Refining a nanobody against a Sel1 repeat protein

The starting design is a 113-residue nanobody set against a largely helical Sel1 repeat family protein from Gammaproteobacteria. All structures and binding effects here come from calculation rather than experiment. Residues are numbered sequentially along each chain, not by an antibody scheme.

Target sequence: MSAADEMTLRSGVNAFESKQFATAMQLLSPLAEQGNAEAQYRVAIMHQNGLIGSADLQRAATMMQRAADQNHPLAQHGIGFMYMEGEGVRQDITQAIEWFEKAATQGLTGSLTTLGMIYQEGKGVPIDEAKAKAYYQQAGFEM

Starting nanobody: QVQLQESGGGLVQAGGSLRLSCAASGNRYLTYEMGWYRQAPGKEREFVAAIYPPGLTKYADSVKGRFTISRDNAKNTVYLQMNSLKPEDTAVYYCASNVDFYWGQGTQVTVSS

Folding the sequences together gives this model.
């Protein structure tokens, strides 16, 4: 990534974090189209939550998936959530679990606790208390 | 459109208590990790507390035993109960979703000696 692209990314992320979403989209969208995973993730969030207008869940899922395919951990969790809820993609708990597990291997506490909840409650899978406990323990909780 | 709105800040004497609230629009925040962060003047934003599905919690060492994070799913609201407040707790407190890197506007907490 060029120095100019790195500065544009930093400015776009700063705009996003300052809730200047129109500016963030203007700066990040070209980088997302060029394949920048962080830009793709933030563009996905803006579409998913309607931060620049009406939500566009299909566009959100497309961008989230692209960032997830590049091992962006928050995008892996995000696409896992989208599969779990059927947001912009057909609901598919098997895909959701696979993506949450990828995010979990990168240390995301929220992905581990979500996996724990899936098996504790039997969300599209049989209840498995031992597996749920193992995920919670990996997340740093005493069970 | 998803929004986070903090409230409950104010001026309080050392040893006092405050309860912060974070109202969320949208159902994503009911099923995701939510957190409280704070930023004192001249310092970087720091982690305070987080709540994870199905209600598991983590705290910064500096607030453990004094602060309690909780969630009311019926009201789509996350709370931070702050007890035994100290002057070093003075900061702007932000509610956040760590999944979305999305912050509220913040609420000022000022603890006087």
């Amino acid at each position: 990534m060029s120095a100019a692209d790195e500065m544009t990314l930093r400015s776009g992320v700063n705009a996003f974090e300052s809730k200047q979403f129109a500016t963030a989209m203007q700066l990040l969208s070209p980088l997302a189209e060029q394949g920048n995973a962080e830009a793709q993730y933030r563009v996905a969030i803006m579409h998913q939550n309607g931060l620049i207008g009406s939500a566009d869940l299909q566009r959100a899922a497309t961008m989230m998936q692209r960032a997830a395919d590049q091992n962006h951990p928050l995008a892996q969790h995000g696409i896992g959530f989208m599969y779990m809820e059927g947001e912009g993609v057909r609901q598919d708990i098997t895909q959701a679990i696979e993506w949450f597990e990828k995010a979990a291997t990168q240390g995301l506490t929220g992905s581990l606790t979500t996996l724990g909840m899936i098996y504790q409650e039997g969300k599209g899978v049989p209840i498995d208390e031992a597996k749920a406990k193992a995920y919670y323990q990996q997340a740093g909780f005493e069970m | 459109q998803v929004q986070l709105q903090e409230s409950g800040g104010g001026l309080v004497q050392a040893g006092g208590s405050l309860r912060l609230s974070c109202a969320a629009s949208g159902n994503r925040y009911l099923t995701y990790e939510m957190g409280w962060y704070r930023q004192a003047p001249g310092k970087e934003r720091e982690f305070v507390a987080a709540i994870y599905p199905p209600g598991l919690t983590k705290y910064a060492d500096s607030v453990k035993g004094r602060f309690t994070i909780s969630r009311d799913n019926a009201k789509n609201t996350v709370y931070l109960q702050m007890n035994s407040l100290k002057p070093e707790d003075t900061a702007v407190y932000y509610c956040a979703s760590n999944v979305d890197f999305y912050w509220g506007q913040g609420t000022q907490v000022t603890v006087s000696s």

In CDR1, R28 forms a salt bridge with target E87, and Y32 rests on target H77 and F81. In CDR2, Y52, P54, L56 and K58 cover a patch that includes target T109, G110, T113, Y136 and F141. In CDR3, F101 lies against target Y41, R42 and L74, and Y102 against target F21 and L51. Framework residues V2 and W103 reach target N49 and K19, respectively. Each mutant is built on and compared with the incumbent, the best design so far.

The mutant E33->G + F101->D is predicted to weaken binding. Position 33 has no steady contact either way. F101 packs against target Y41, R42 and L74, whereas aspartate only grazes them. Losing the ring's nonpolar surface is a likely cause, though the glycine may contribute.

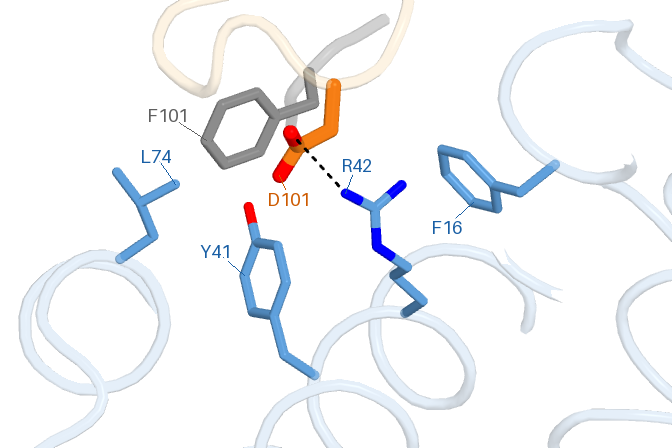
F101->D beside target F16, Y41, R42 and L74, with the old side chain gray, the new one orange and target residues blue. Here and below, any dashes link polar atoms that lie close in one sampled model; the discussion ignores those that don't recur across predictions.

Y52->P + F101->L is computed to be strongly unfavorable. No reliable pose emerges, so the new contacts are unknown. The pair removes the tyrosine lying over target T109, G110, T113 and F141 along with the phenylalanine on target Y41, R42 and L74, and either loss could matter.

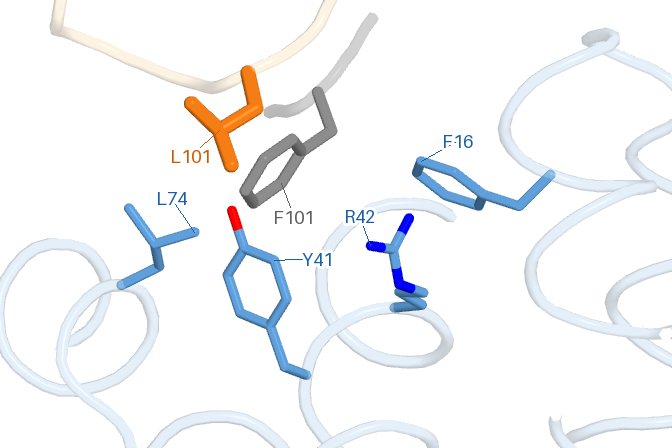
F101->L with target F16, Y41, R42 and L74.

With T31->V + L56->T, predicted binding weakens sharply, and the nanobody cannot be placed with confidence. T31 only brushes target F81, while L56 sits against target T113, Y136 and F141. A shorter, more polar threonine may serve that aromatic patch poorly, but the two effects cannot be separated.

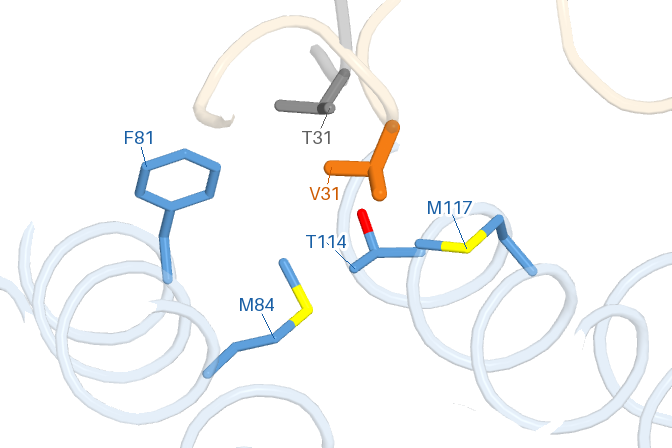
T31->V with target F81, M84, T114 and M117.

L56->E + Y102->K is predicted to weaken binding greatly, again leaving the pose uncertain. Both substitutions put charges where side chains had packed on largely nonpolar surfaces, L56 by target Y136 and F141, and Y102 on target F21 and L51. Shedding water from a charged group is costly without a partner to compensate, which may explain the result.

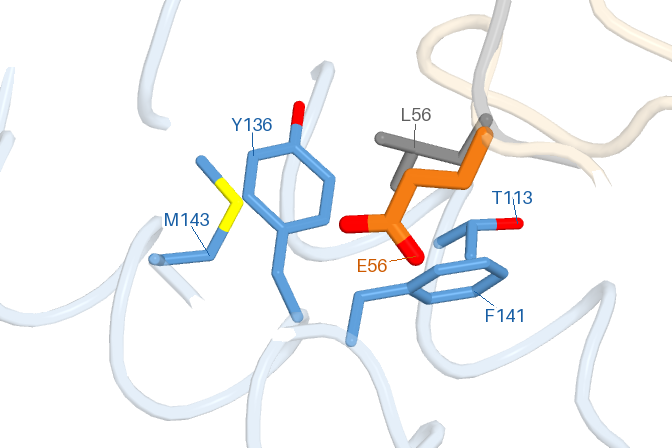
L56->E, with the mutant laid onto the earlier design's pose, near target T113, Y136, F141 and M143.

D100->S is computed to be favorable. The aspartate grazes target F16, while the serine lightly touches target Y41, I45, Q48 and N49. The gain comes even though binder P53 loses its backbone hydrogen bond to target T113. A small, neutral side chain probably fits this uncharged stretch more easily than a carboxylate. This mutant becomes the incumbent.

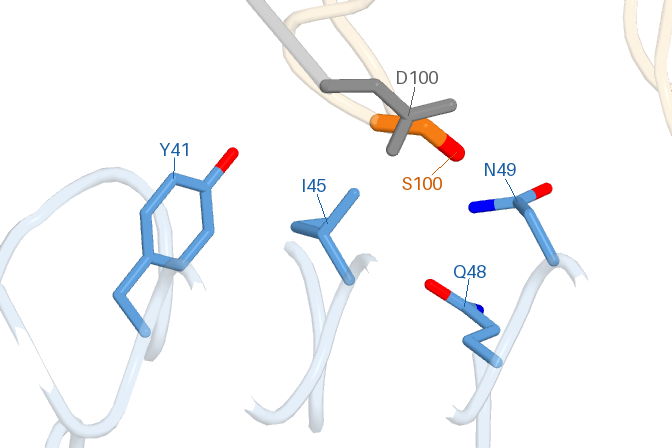
D100->S with target Y41, I45, Q48 and N49.

Y29->R + L30->I is predicted to strengthen binding. Position 29 gives up a hydrogen bond to target N49 for slight contact with target F81 and E87, and position 30 has no steady contact before or after. Elsewhere, binder L56 gains packing on target T113, and binder Y102 on target F21. A positive charge near the acidic E87 could help, but neither substitution is tested alone. Both are carried forward.

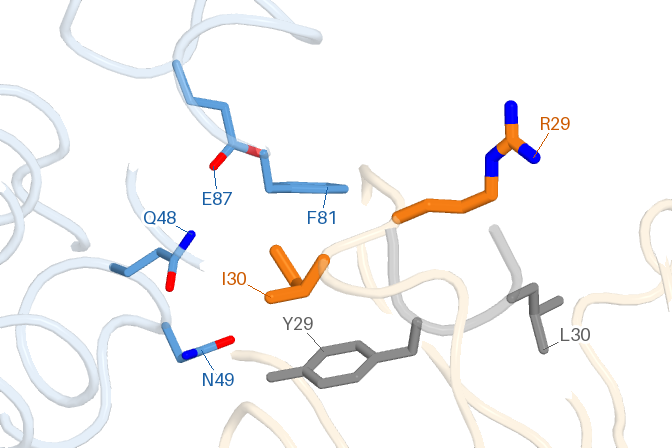
Y29->R + L30->I, with the old binder laid onto the new pose, near target Q48, N49, F81 and E87.

For E33->K + P54->Y, the computed effect is highly unfavorable, with no dependable pose. In the incumbent, E33 just reaches target G110 and P54 rests on target Y136. The charge reversal, the swap of a compact, rigid proline for a bulky ring, or both could disturb the fit.

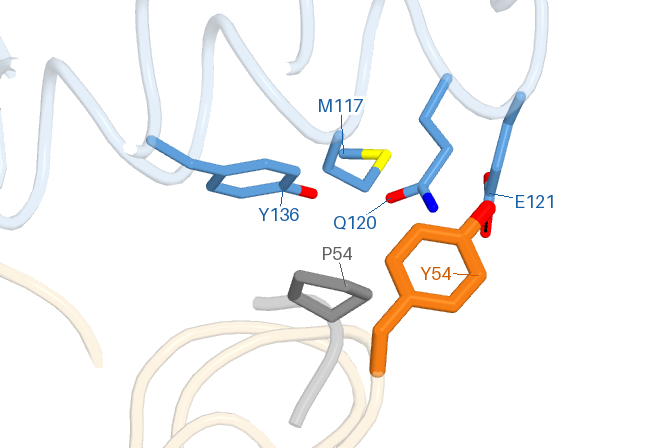
P54->Y with target M117, Q120, E121 and Y136.

Predicted binding weakens with R28->Y + E33->T. The salt bridge from R28 to target E87 disappears, and the tyrosine merely skims target N49. Position 33 keeps its faint contact with target G110. The lost charge pair is the more visible explanation, although the threonine cannot be ruled out.

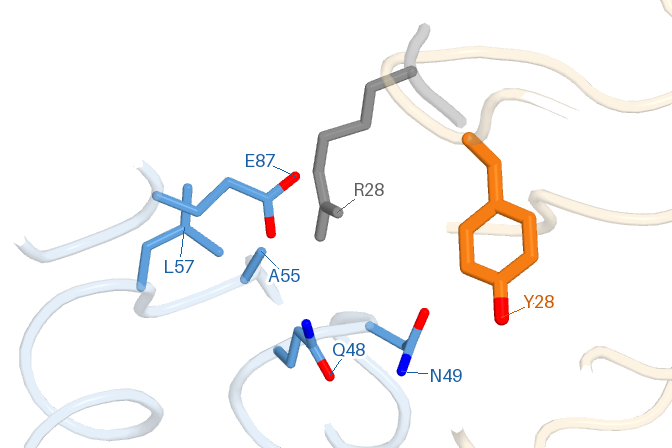
R28->Y with target Q48, N49, A55, L57 and E87.

Y52->G is computed to be very unfavorable. The tyrosine covers target T109, G110 and T113, while glycine hardly reaches target F141. The pose shifts, and binder P53, P54 and L56 lose their packing on target M117, Y136 and T113, respectively. New contacts from binder R28 and E33 do not compensate. Target G110 has no side chain and leaves room for a ring to lie close, so Y52 probably seats the whole CDR2 loop.

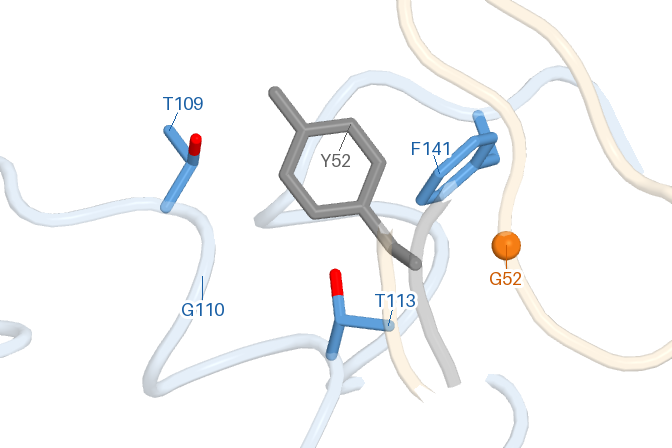
Y52->G with target T109, G110, T113 and F141.

R29->L + L56->F is predicted to weaken binding. Leucine at 29 loses the arginine's light contacts with target F81 and E87. Phenylalanine at 56 keeps target Y136 and F141 and reaches M143, but leaves T113. The larger ring may fit less well, or the missing positive charge may be responsible.

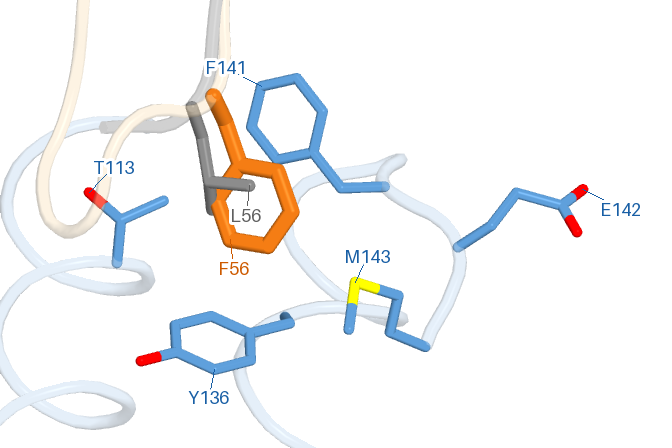
L56->F with target T113, Y136, F141, E142 and M143.

The computed effect of P53->L + V99->I is favorable. L53 keeps the proline's contact with target M117, adds target F81 and makes a backbone hydrogen bond to target T113. V99 only grazes target Y41, I45 and H77, whereas I99 packs on F81 as well. Binder Y32 loses contact with target M84. More hydrophobic surface around F81 plausibly explains the gain, though each substitution's share is unknown. The pair joins the incumbent.

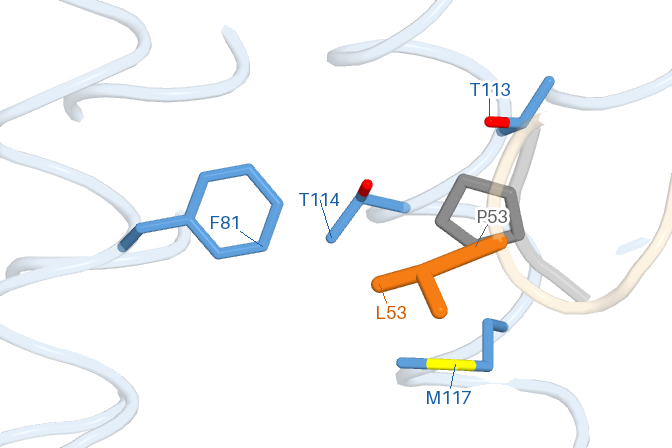
P53->L with target F81, T113, T114 and M117.

P54->G + I99->S is predicted to weaken binding markedly. Glycine gives up the proline's packing on target M117 and Y136, and serine no longer packs on target F81. Binder R29, L53 and L56 also lose contacts with target E87, F81 and T113, respectively. Smaller side chains and a more flexible CDR2 may together loosen the interface.

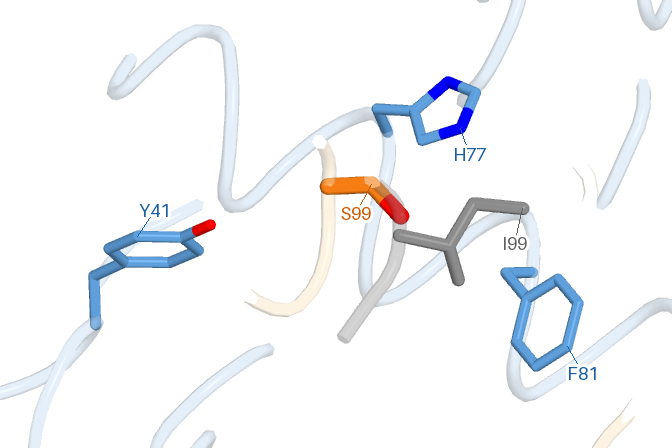
I99->S with target Y41, H77 and F81.

I99->S + S100->N is computed to be unfavorable. S99 trades packing on target F81 for a backbone hydrogen bond to target Y41, while N100 trades a backbone hydrogen bond to target N49 for packing on target I45. Binder Y32 loses its hydrogen bond to target E85, and binder F101 moves from target F16 and I45 toward L74. Both mutants carrying S99 fall behind, suggesting a preference for a hydrophobic residue there, although each has a second substitution.

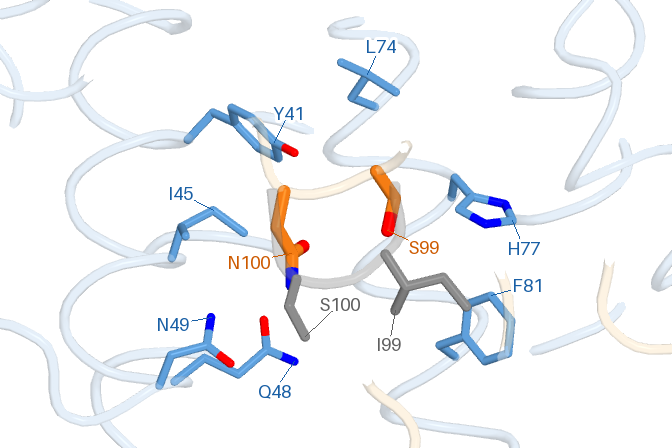
I99->S + S100->N with target Y41, I45, Q48, N49, L74, H77 and F81.

T57->Y brings a large predicted weakening of binding. Local contacts do not explain it, since both residues only brush target F141. Farther away, binder R28 replaces R29 in the salt bridge with target E87, and binder L53 loses target F81. The bulky ring may act indirectly, by changing how the loops sit.

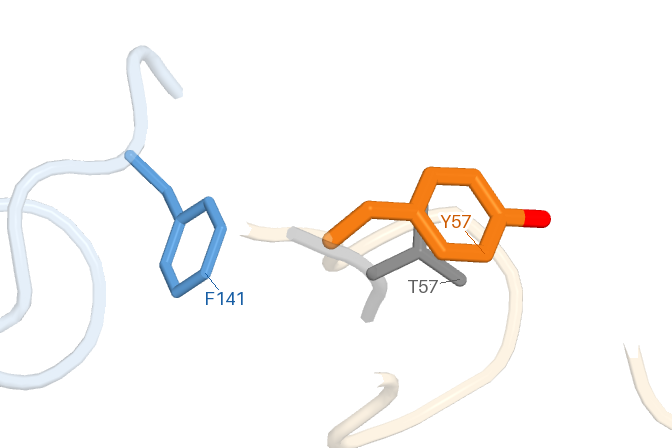
T57->Y beside target F141.

L53->K is computed to be strongly unfavorable. Lysine still lies against target M117 but loses the packing on target F81 and the backbone hydrogen bond to target T113. Binder P54 and L56 lose contacts too, and binder V2 loses its backbone hydrogen bond with target N49. A branched, nonpolar side chain appears to suit the space between F81 and M117 much better than a long, charged one.

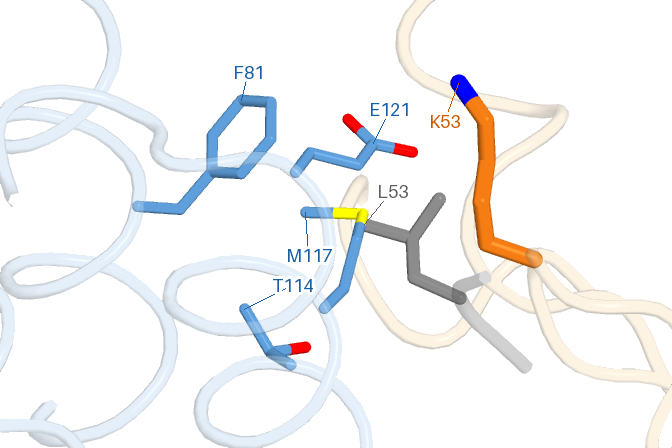
L53->K with target F81, T114, M117 and E121.

The best design overall carries Y29->R + L30->I + P53->L + V99->I + D100->S. It is predicted to bind much more strongly than the start, and its interface is modelled with confidence.

Final nanobody: QVQLQESGGGLVQAGGSLRLSCAASGNRRITYEMGWYRQAPGKEREFVAAIYLPGLTKYADSVKGRFTISRDNAKNTVYLQMNSLKPEDTAVYYCASNISFYWGQGTQVTVSS

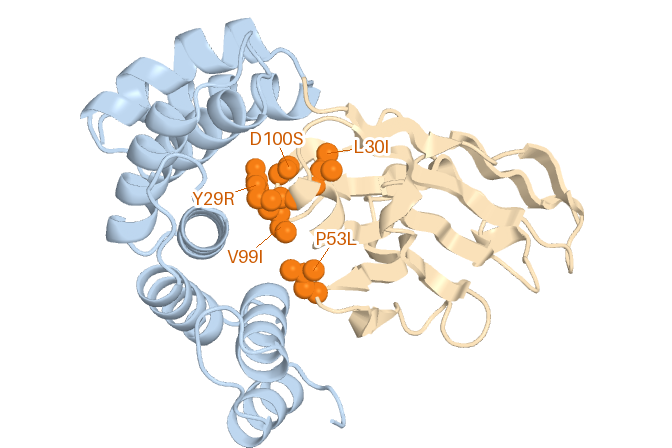
The final complex, with the target pale blue, the binder pale orange and side chains that differ from the start as orange spheres.

Against this target, the predictions favor nonpolar packing supported by a few polar contacts. The clearest preferences, each from a single substitution, are a ring at binder position 52 over target T109, G110 and T113, leucine rather than lysine at 53 against target F81 and M117, serine rather than aspartate at 100 near target N49, and threonine rather than tyrosine at 57.

Paired substitutions give more tentative support to keeping P54 and L56 by target Y136, I99 on target F81, F101 by target Y41 and R42, Y102 on target F21 and L51, and the arginines at 28 and 29 near target E87. Binder Y32, K58 and W103 also contribute contacts but are never varied. The predictions disfavor putting charges on the nonpolar patches, stripping the CDR2 contact residues down to glycine, and adding bulk where a side chain has little to pack against.